Minibinder design against a bacterial polymer-forming cytoskeletal protein

Target sequence: MSKALKFTKEQKTNSFLSASVELEGKLTVKGGIRIDGTLNGFLESESTIFLGDTAVINAQIVTKSLVSSGKIKGSIAAEDTVNINYPGSVEGEIKTCNLSIEKDVFFNAKCQLLSPQNNHLPKKKKPKFPRKAIPNRD

Starting binder, 76 residues: GSTSDKVRKLDDGDTLYLVYEKEDGKVKILAAIYEEDDRLHMSGIETEEVDESDLIDEEESQSFSFKNNITIQVVQ

Structure prediction before any mutation:
């Protein structure tokens, strides 16, 4: 029998795993979850995963959105957004529509950027063909 | 002495970078990268092909490094 996970958008469940939790395996939650602990394996949510600054995630992550200040190694598939904040880090692969990275994080990833639904730059002012920055030509 | 040839965004960003692919004289824009509020933003976009002759200064890139601590490789 299918679980409520598929069609329970009205059922929000907010879960919390403290910094003392160490989990090996597959964690699936329907709602949001905040993780401050360690997870190795597979992590899935229909909503937003929040990773605290003590979180250590070695996993395949599948979610709608991710907000992380923790250490991530593995793959991230987020339908909508990924936000990486200090002092977090990411190493591996990301697939998402929107990626936002605070400048003082460590980030080394292959990124597949999806644009399924009018995810455009503002079009009120068209830039002329912009030049890339050339930081070390001199 | 270095001379900066930075592209300026017309709205409220400092610099706009377009990640693109060249194919048979056409340029297909895949993503936009810009800096705002001490964050690097990167979005996939639905874009049109443009003629390669409309580019003034171009480098093909499959990876993008921002300072020493952020490395992004855009893939399809």
């Amino acid at each position: 029998m299918s679980k409520a996970l598929k069609f329970t958008k009205e059922q929000k469940t907010n879960s919390f795993l403290s910094a003392s939790v160490e989990l090996e395996g597959k964690l699936t939650v329907k709602g949001g979850i905040r993780i401050d602990g360690t997870l190795n394996g597979f992590l899935e949510s229909e909503s937003t995963i929040f990773l605290g600054d003590t979180a250590v995630i070695n996993a395949q992550i599948v979610t709608k959105s991710l907000v992380s200040s923790g250490k991530i190694k593995g793959s991230i598939a987020a339908e909508d957004t990924v936000n990486i904040n200090y002092p977090g880090s990411v190493e591996g692969e990301i697939k998402t529509c929107n990626l936002s990275i605070e400048k003082d994080v460590f980030f080394n990833a292959k990124c597949q950027l999806l644009s399924p639904q009018n995810n455009h730059l503002p079009k009120k002012k068209k830039p002329k063909f912009p030049r890339k920055a050339i930081p070390n030509r001199d | 002495g270095s001379t900066s040839d930075k592209v300026r965004k017309l709205d409220d960003g400092d610099t706009l970078y377009l990640v693109y692919e060249k194919e048979d004289g056409k340029v297909k824009i895949l993503a936009a990268i810009y800096e705002e509020d001490d964050r690097l933003h990167m979005s996939g976009i639905e874009t049109e092909e443009v003629d390669e002759s409309d580019l003034i200064d171009e480098e093909e890139s499959q990876s993008f490094s921002f300072k020493n601590n952020i490395t992004i490789q855009v893939v399809q």

The site centered on two stretches of target strand. Binder strand 4 paired its backbone with target residues 97 to 103, and strand 7 with residues 107 to 111. Binder M42, I70 and I72 lay against hydrophobic target residues, R39 reached a polar patch around E102, and other parts of the binder met the target's C-terminal tail. All structures and effects on binding described here were computed, not measured. Each candidate was built from the best design so far, called the reference, and compared with it.

The first candidate carried D to K at position 11, D to P at 14, I to V at 29 and Q to S at 73, and was superior by the score. Binder S73 kept the glutamine's backbone hydrogen bonds to target A109 and C111 and its packing on K110. The other positions made little or no contact, and the pose shifted, so no single replacement could be credited. This became the reference.

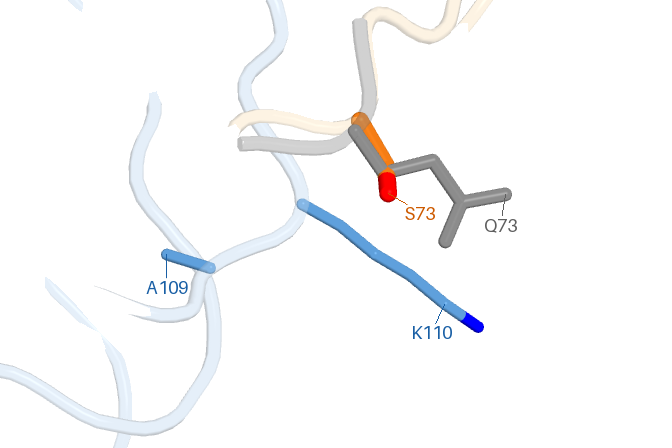
Q to S at position 73 near target A109 and K110, with the old side chain gray, the new one orange and target residues blue. Throughout, dashed lines are the polar contacts of just the one model drawn; the text counts only contacts that most of the models share.

Replacing R with Q at position 39, in strand 4, was predicted to impair binding. The arginine had hydrogen-bonded to target I84, N85 and S100 and formed a salt bridge with E102. Glutamine is shorter and uncharged, and probably could not span this patch, although no reliable pose emerged to confirm that.

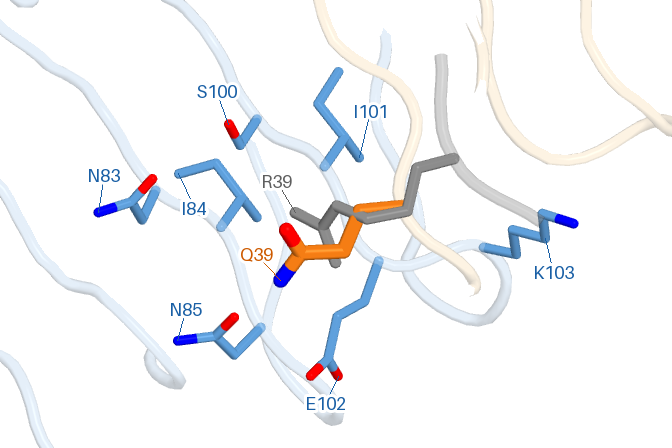
R to Q at position 39, with target I84, N85, S100 and E102.

With R to H at position 39, I to N at 45, E to N at 48 and I to A at 70, predicted affinity decreased sharply, and the binder's placement was uncertain. Besides losing the arginine, it gave up isoleucines that had rested on target L121 (position 45) and on I101, K103 and F107 (position 70). Any of these losses could have contributed.

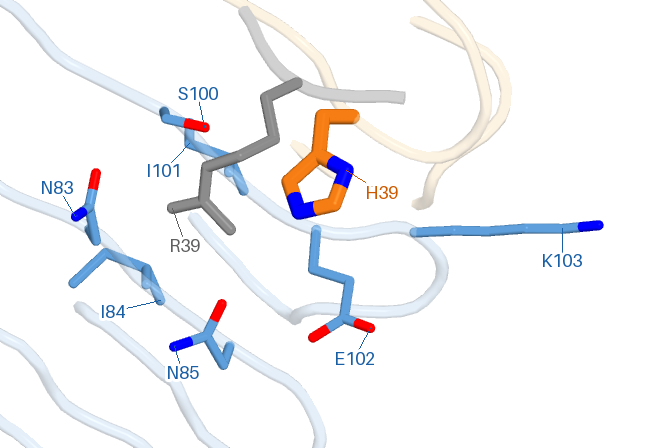
R to H at position 39, with target N85, S100 and E102.

S to N at position 43, in strand 4, was predicted to stabilize the complex. Both side chains hydrogen-bonded to target N98, but the longer amide may have met it more comfortably. Binder I45 also gained packing on target H120, and E48 a hydrogen bond to the L121 backbone. The candidate became the reference.

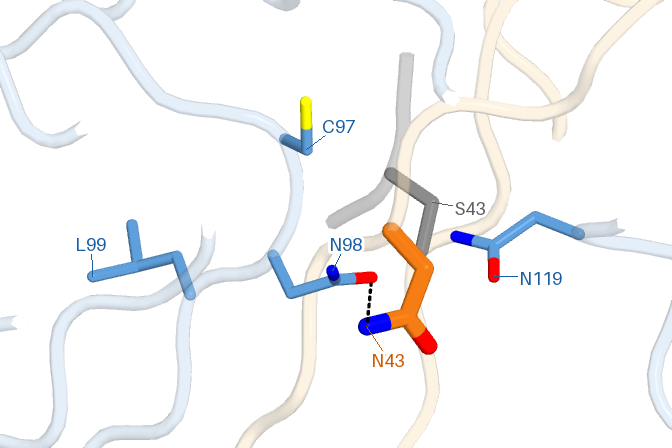
S to N at position 43, with target C97, N98, L99 and N119.

L to A at position 40 was predicted to be harmful. The backbone pairing with target I101 survived, but the pose moved and binder E48 lost its bond to target L121. Leucine's bulk may have supported strand 4, and alanine is also less inclined to form strands.

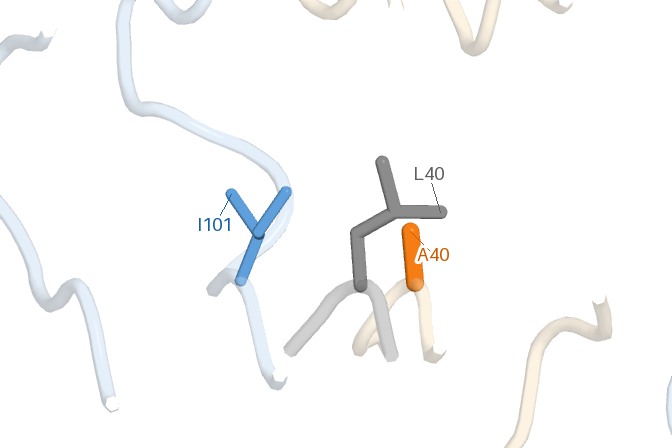
L to A at position 40, beside target I101.

A candidate with K to Q at position 6, L to V at 16 and K to Q at 22 was inferior by the score. Binder K6 had paired with the backbone of target A133 and L16 had leaned on F129, whereas none of the new residues held a contact. The altered pose also broke the salt bridge from binder D38 to target K103 and separated binder M42 from target C111.

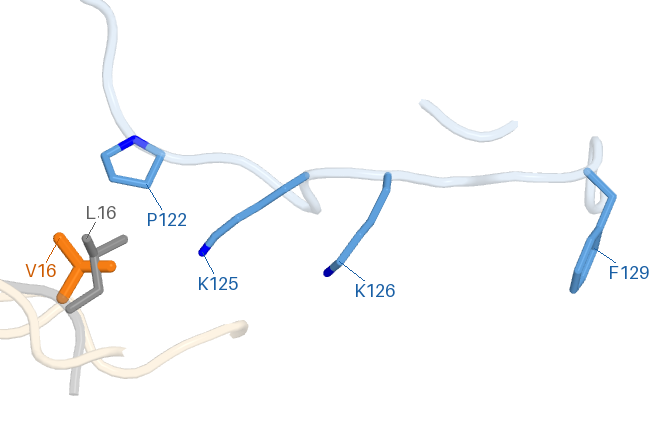
L to V at position 16, with target P122, K125, K126 and F129.

Together, E to Q at position 21, E to D at 52 and E to V at 59 were predicted to destabilize the complex. These positions had almost no contact with the target before and none afterward, so local chemistry did not explain the result. The binder moved, losing contacts with target C111 and L121.

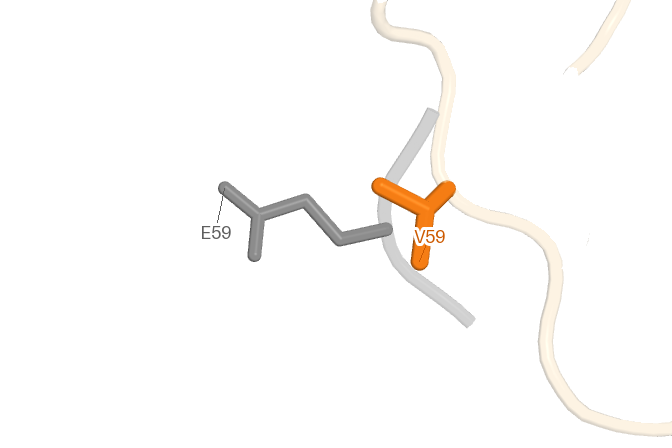
E to V at position 59, with the old binder laid onto the new pose and no target residue close enough to draw.

Predicted affinity decreased with K to S at position 22, R to K at 39 and E to S at 58. The model gave no dependable pose. Of the original residues only R39 had engaged the target, making it the likeliest cause even though lysine kept the positive charge.

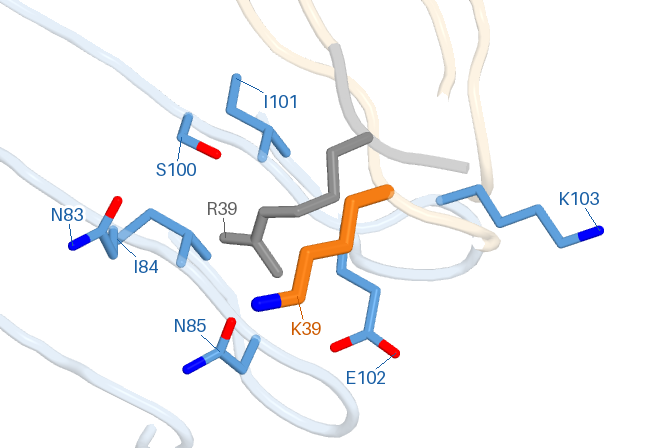
R to K at position 39, laid onto the earlier pose, with target N85, S100 and E102.

The combination of L to I at position 10, L to Q at 18, M to K at 42 and V to M at 50 was predicted to impair binding severely, and left the pose unresolved. Binder M42 had nestled against target L99, C111 and L113, where a charged lysine would plausibly be costly. Binder L18, which had touched target K132, changed too, so the blame could not be isolated.

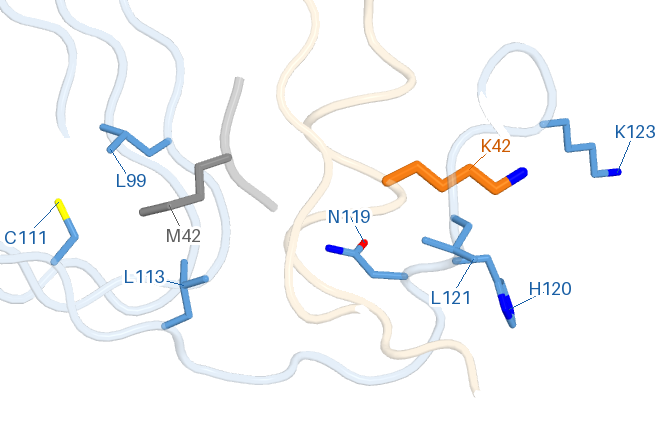
M to K at position 42, laid onto the earlier pose, with target L99, C111 and L113.

D to P at position 5, R to H at 8, L to N at 30 and L to M at 40 were jointly predicted to be harmful. The first three lost their contacts with the target's tail, at P130, A133, P135 and N136, while binder M40 stayed paired with target I101. New contacts elsewhere, including a salt bridge from binder E36 to target K125, apparently did not offset these and other losses.

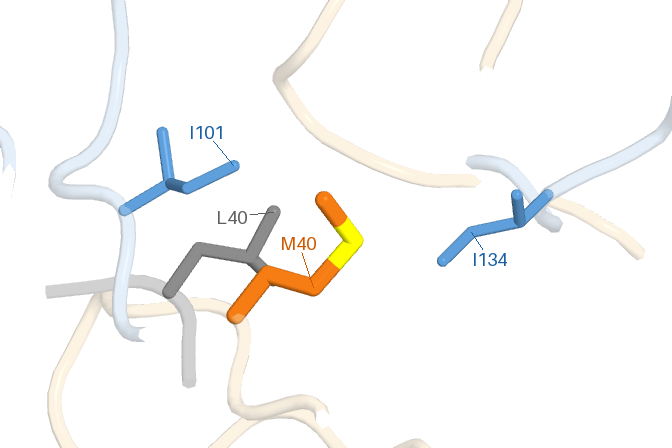
L to M at position 40, with target I101 and I134.

R to K at position 39, this time alone, was inferior by the score. Lysine merely lay against target E102, without the salt bridge or the hydrogen bonds to I84, N85 and S100. Charge was evidently not enough: the patch seemed to need arginine's broad guanidinium group, which can donate hydrogen bonds in several directions.

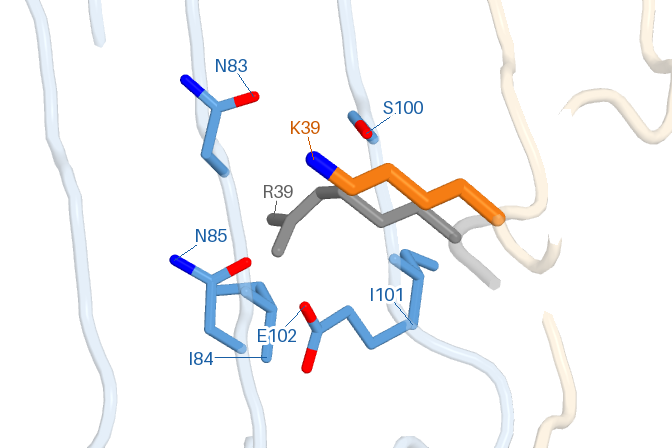
R to K at position 39, with target I84, N85, S100 and E102.

Restoring three starting residues, through P to D at position 14, N to S at 43 and S to Q at 73, was predicted to destabilize the complex. Positions 43 and 73 kept their target partners, but the bond from binder E48 to target L121, which had arrived with N43, disappeared. This agreed with the earlier preference for asparagine, without separating the three effects.

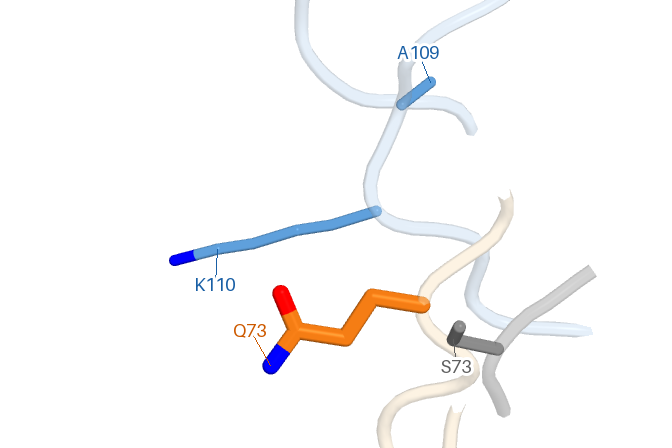
S to Q at position 73, with target A109 and K110.

For L to M at position 16, S to Y at 61, I to V at 72 and S to F at 73, predicted affinity decreased. Strand 7 slid along the target, so that binder F73 paired with C111 and L113 instead of A109 and C111. Binder V72 touched target L113, leaving the I101, F107 and C111 cluster that isoleucine had covered. The slip may have accounted for the decline.

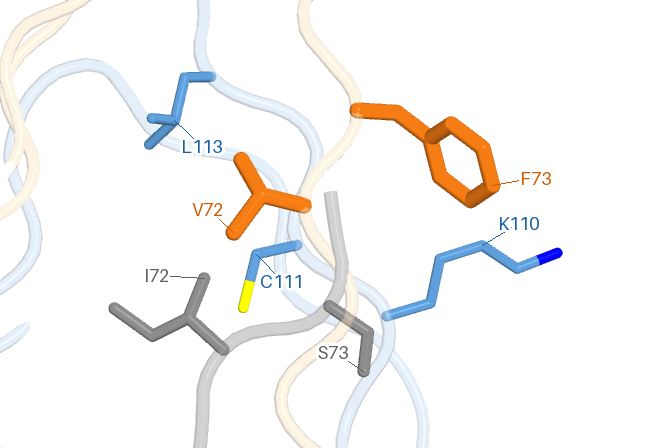
S to F at position 73 and I to V at 72, with the old binder laid onto the new pose, near target K110, C111 and L113.

The next candidate, with E to R at position 21, N to L at 43, D to A at 57 and S to G at 73, was far inferior by the score. It could not be placed reliably. Leucine has no side-chain group to hydrogen-bond with target N98, and flexible glycine may have loosened strand 7 where it had paired with target A109 and C111.

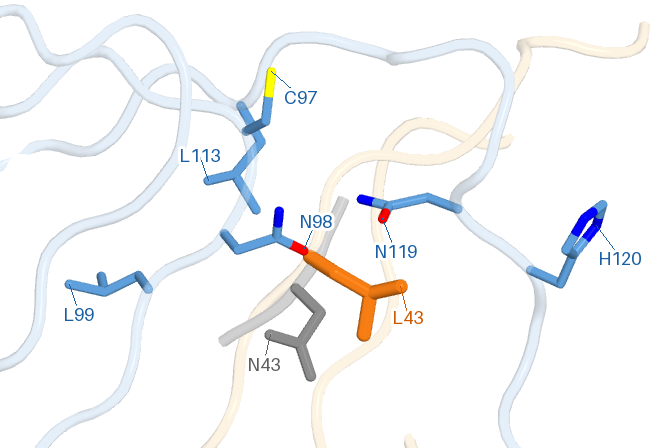
N to L at position 43, with target C97, N98, L99 and L113.

E to H at position 21, I to F at 33, N to F at 69 and I to F at 70 were together predicted to impair binding. Binder F69 lost the asparagine's hydrogen bonds to target V105 and F107. Binder F70 retained only target F107, where isoleucine had also reached I101, K103 and V105. The rings may have been too bulky here, and new packing of binder F33 on target L113 did not appear to compensate.

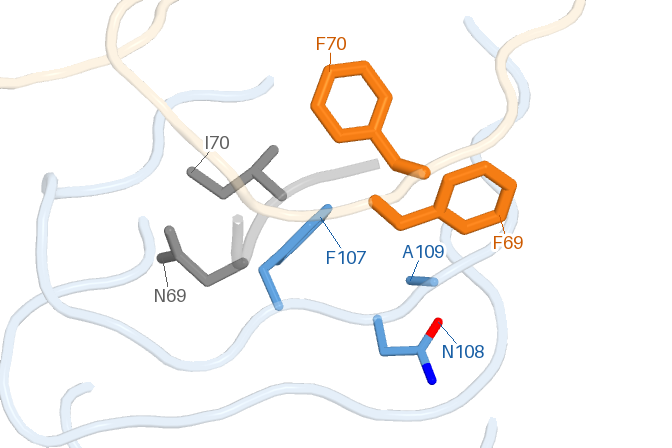
I to F at position 70 and N to F at 69, with the old binder laid onto the new pose, near target F107, N108 and A109.

L to I at position 18, in strand 2, was predicted to be harmless, scoring about level with the reference. Leucine had rested on target K132, while isoleucine only grazed L121, suggesting that this tail contact was dispensable. The reference was kept.

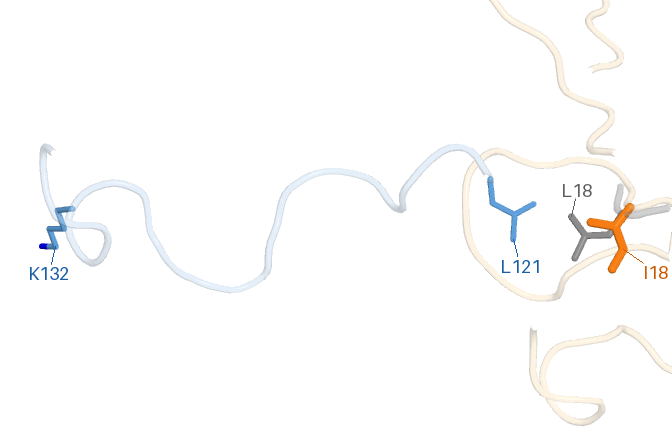
L to I at position 18, with target L121 and K132.

With D to L at position 5, D to E at 54 and F to W at 66, predicted affinity increased greatly. Position 5 let go of target A133 and P135, and position 54 stayed out of contact. Unlike the phenylalanine, binder W66 lay against target K103, as did neighboring binder K67 in the shifted pose. A broad indole ring suits lysine's long aliphatic chain, making W66 a plausible but untested explanation. All three replacements passed into the new reference.

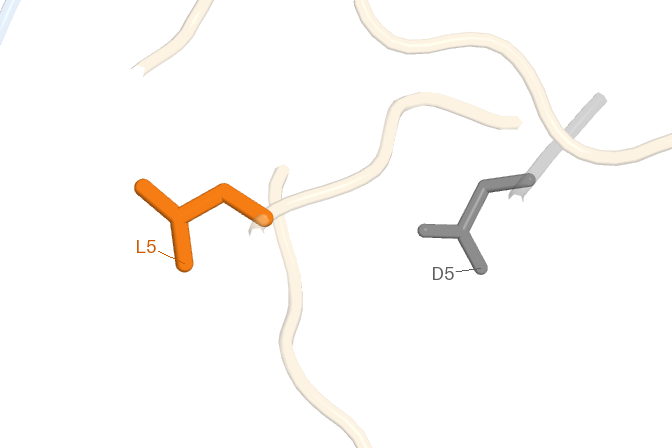
D to L at position 5, with the old binder laid onto the new pose and no target residue within drawing range.

P to L at position 14, V to I at 19, L to K at 40 and K to M at 67 were collectively predicted to be very harmful. Positions 14 and 67 lost their packing on target R131 and K103, respectively. Binder K40 still paired with target I101, but strand 7 slipped out of register, parting binder N69 from target F107 and binder I70 from target I101.

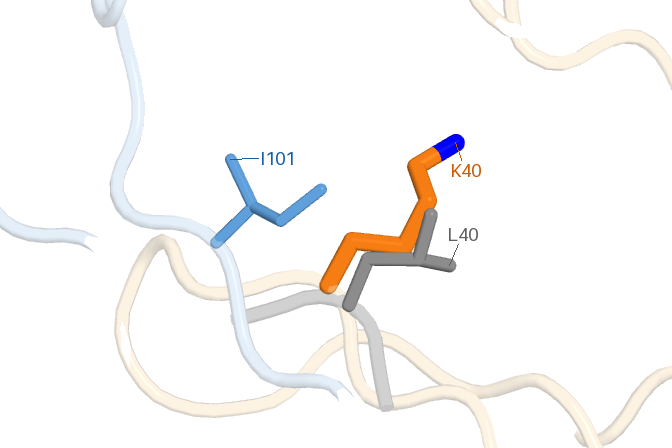
L to K at position 40, beside target I101.

A candidate combining H to A at position 41, T to W at 71 and V to F at 74 was predicted to destabilize the complex strongly. Binder A41 touched target F129, W71 kept its backbone pairing and added packing on F106 and N108, and F74 pressed on C111. Only the contact of binder I72 with target I101 was lost elsewhere. Crowding was possible, but the contacts did not explain so large a drop.

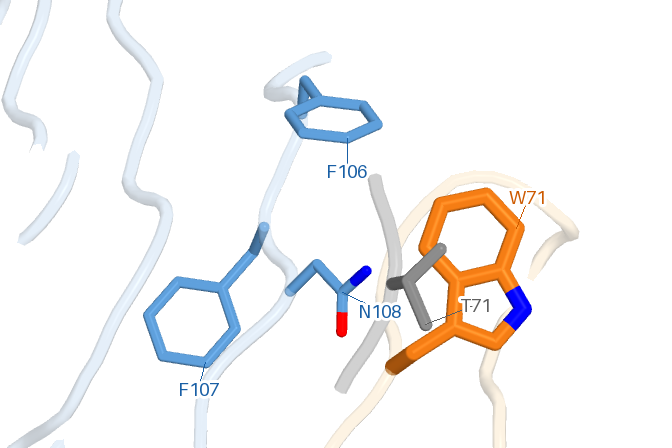
T to W at position 71, with target F106, F107 and N108.

The best design was the candidate that introduced L5, E54 and W66, and it also carried K11, P14, V29, N43 and S73. It was far superior to the start by the score, with a confidently modelled interface.

Final sequence: GSTSLKVRKLKDGPTLYLVYEKEDGKVKVLAAIYEEDDRLHMNGIETEEVDESELIDEEESQSFSWKNNITISVVQ

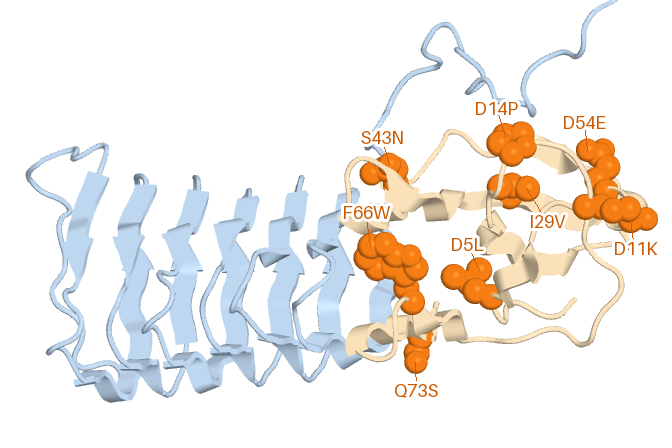
The final complex, with the target pale blue, the binder pale orange and side chains that differ from the start as orange spheres.

Overall, the predictions favored a binder whose strands 4 and 7 stayed in register with target residues 97 to 103 and 107 to 111. Single replacements supported arginine at position 39 for the polar patch around target E102, leucine over alanine at 40, and asparagine over serine at 43, opposite target N98. Evidence from combined replacements pointed to methionine at 42 and isoleucines at 70 and 72 for the hydrophobic surface of target L99, I101, F107, C111 and L113, and to tryptophan at 66 beside target K103. Contacts with the target's tail varied from pose to pose and were a weaker guide. The predictions argued against replacing R39, even with lysine, and less directly against charge at 40 or 42, and glycine or aromatic rings in strand 7.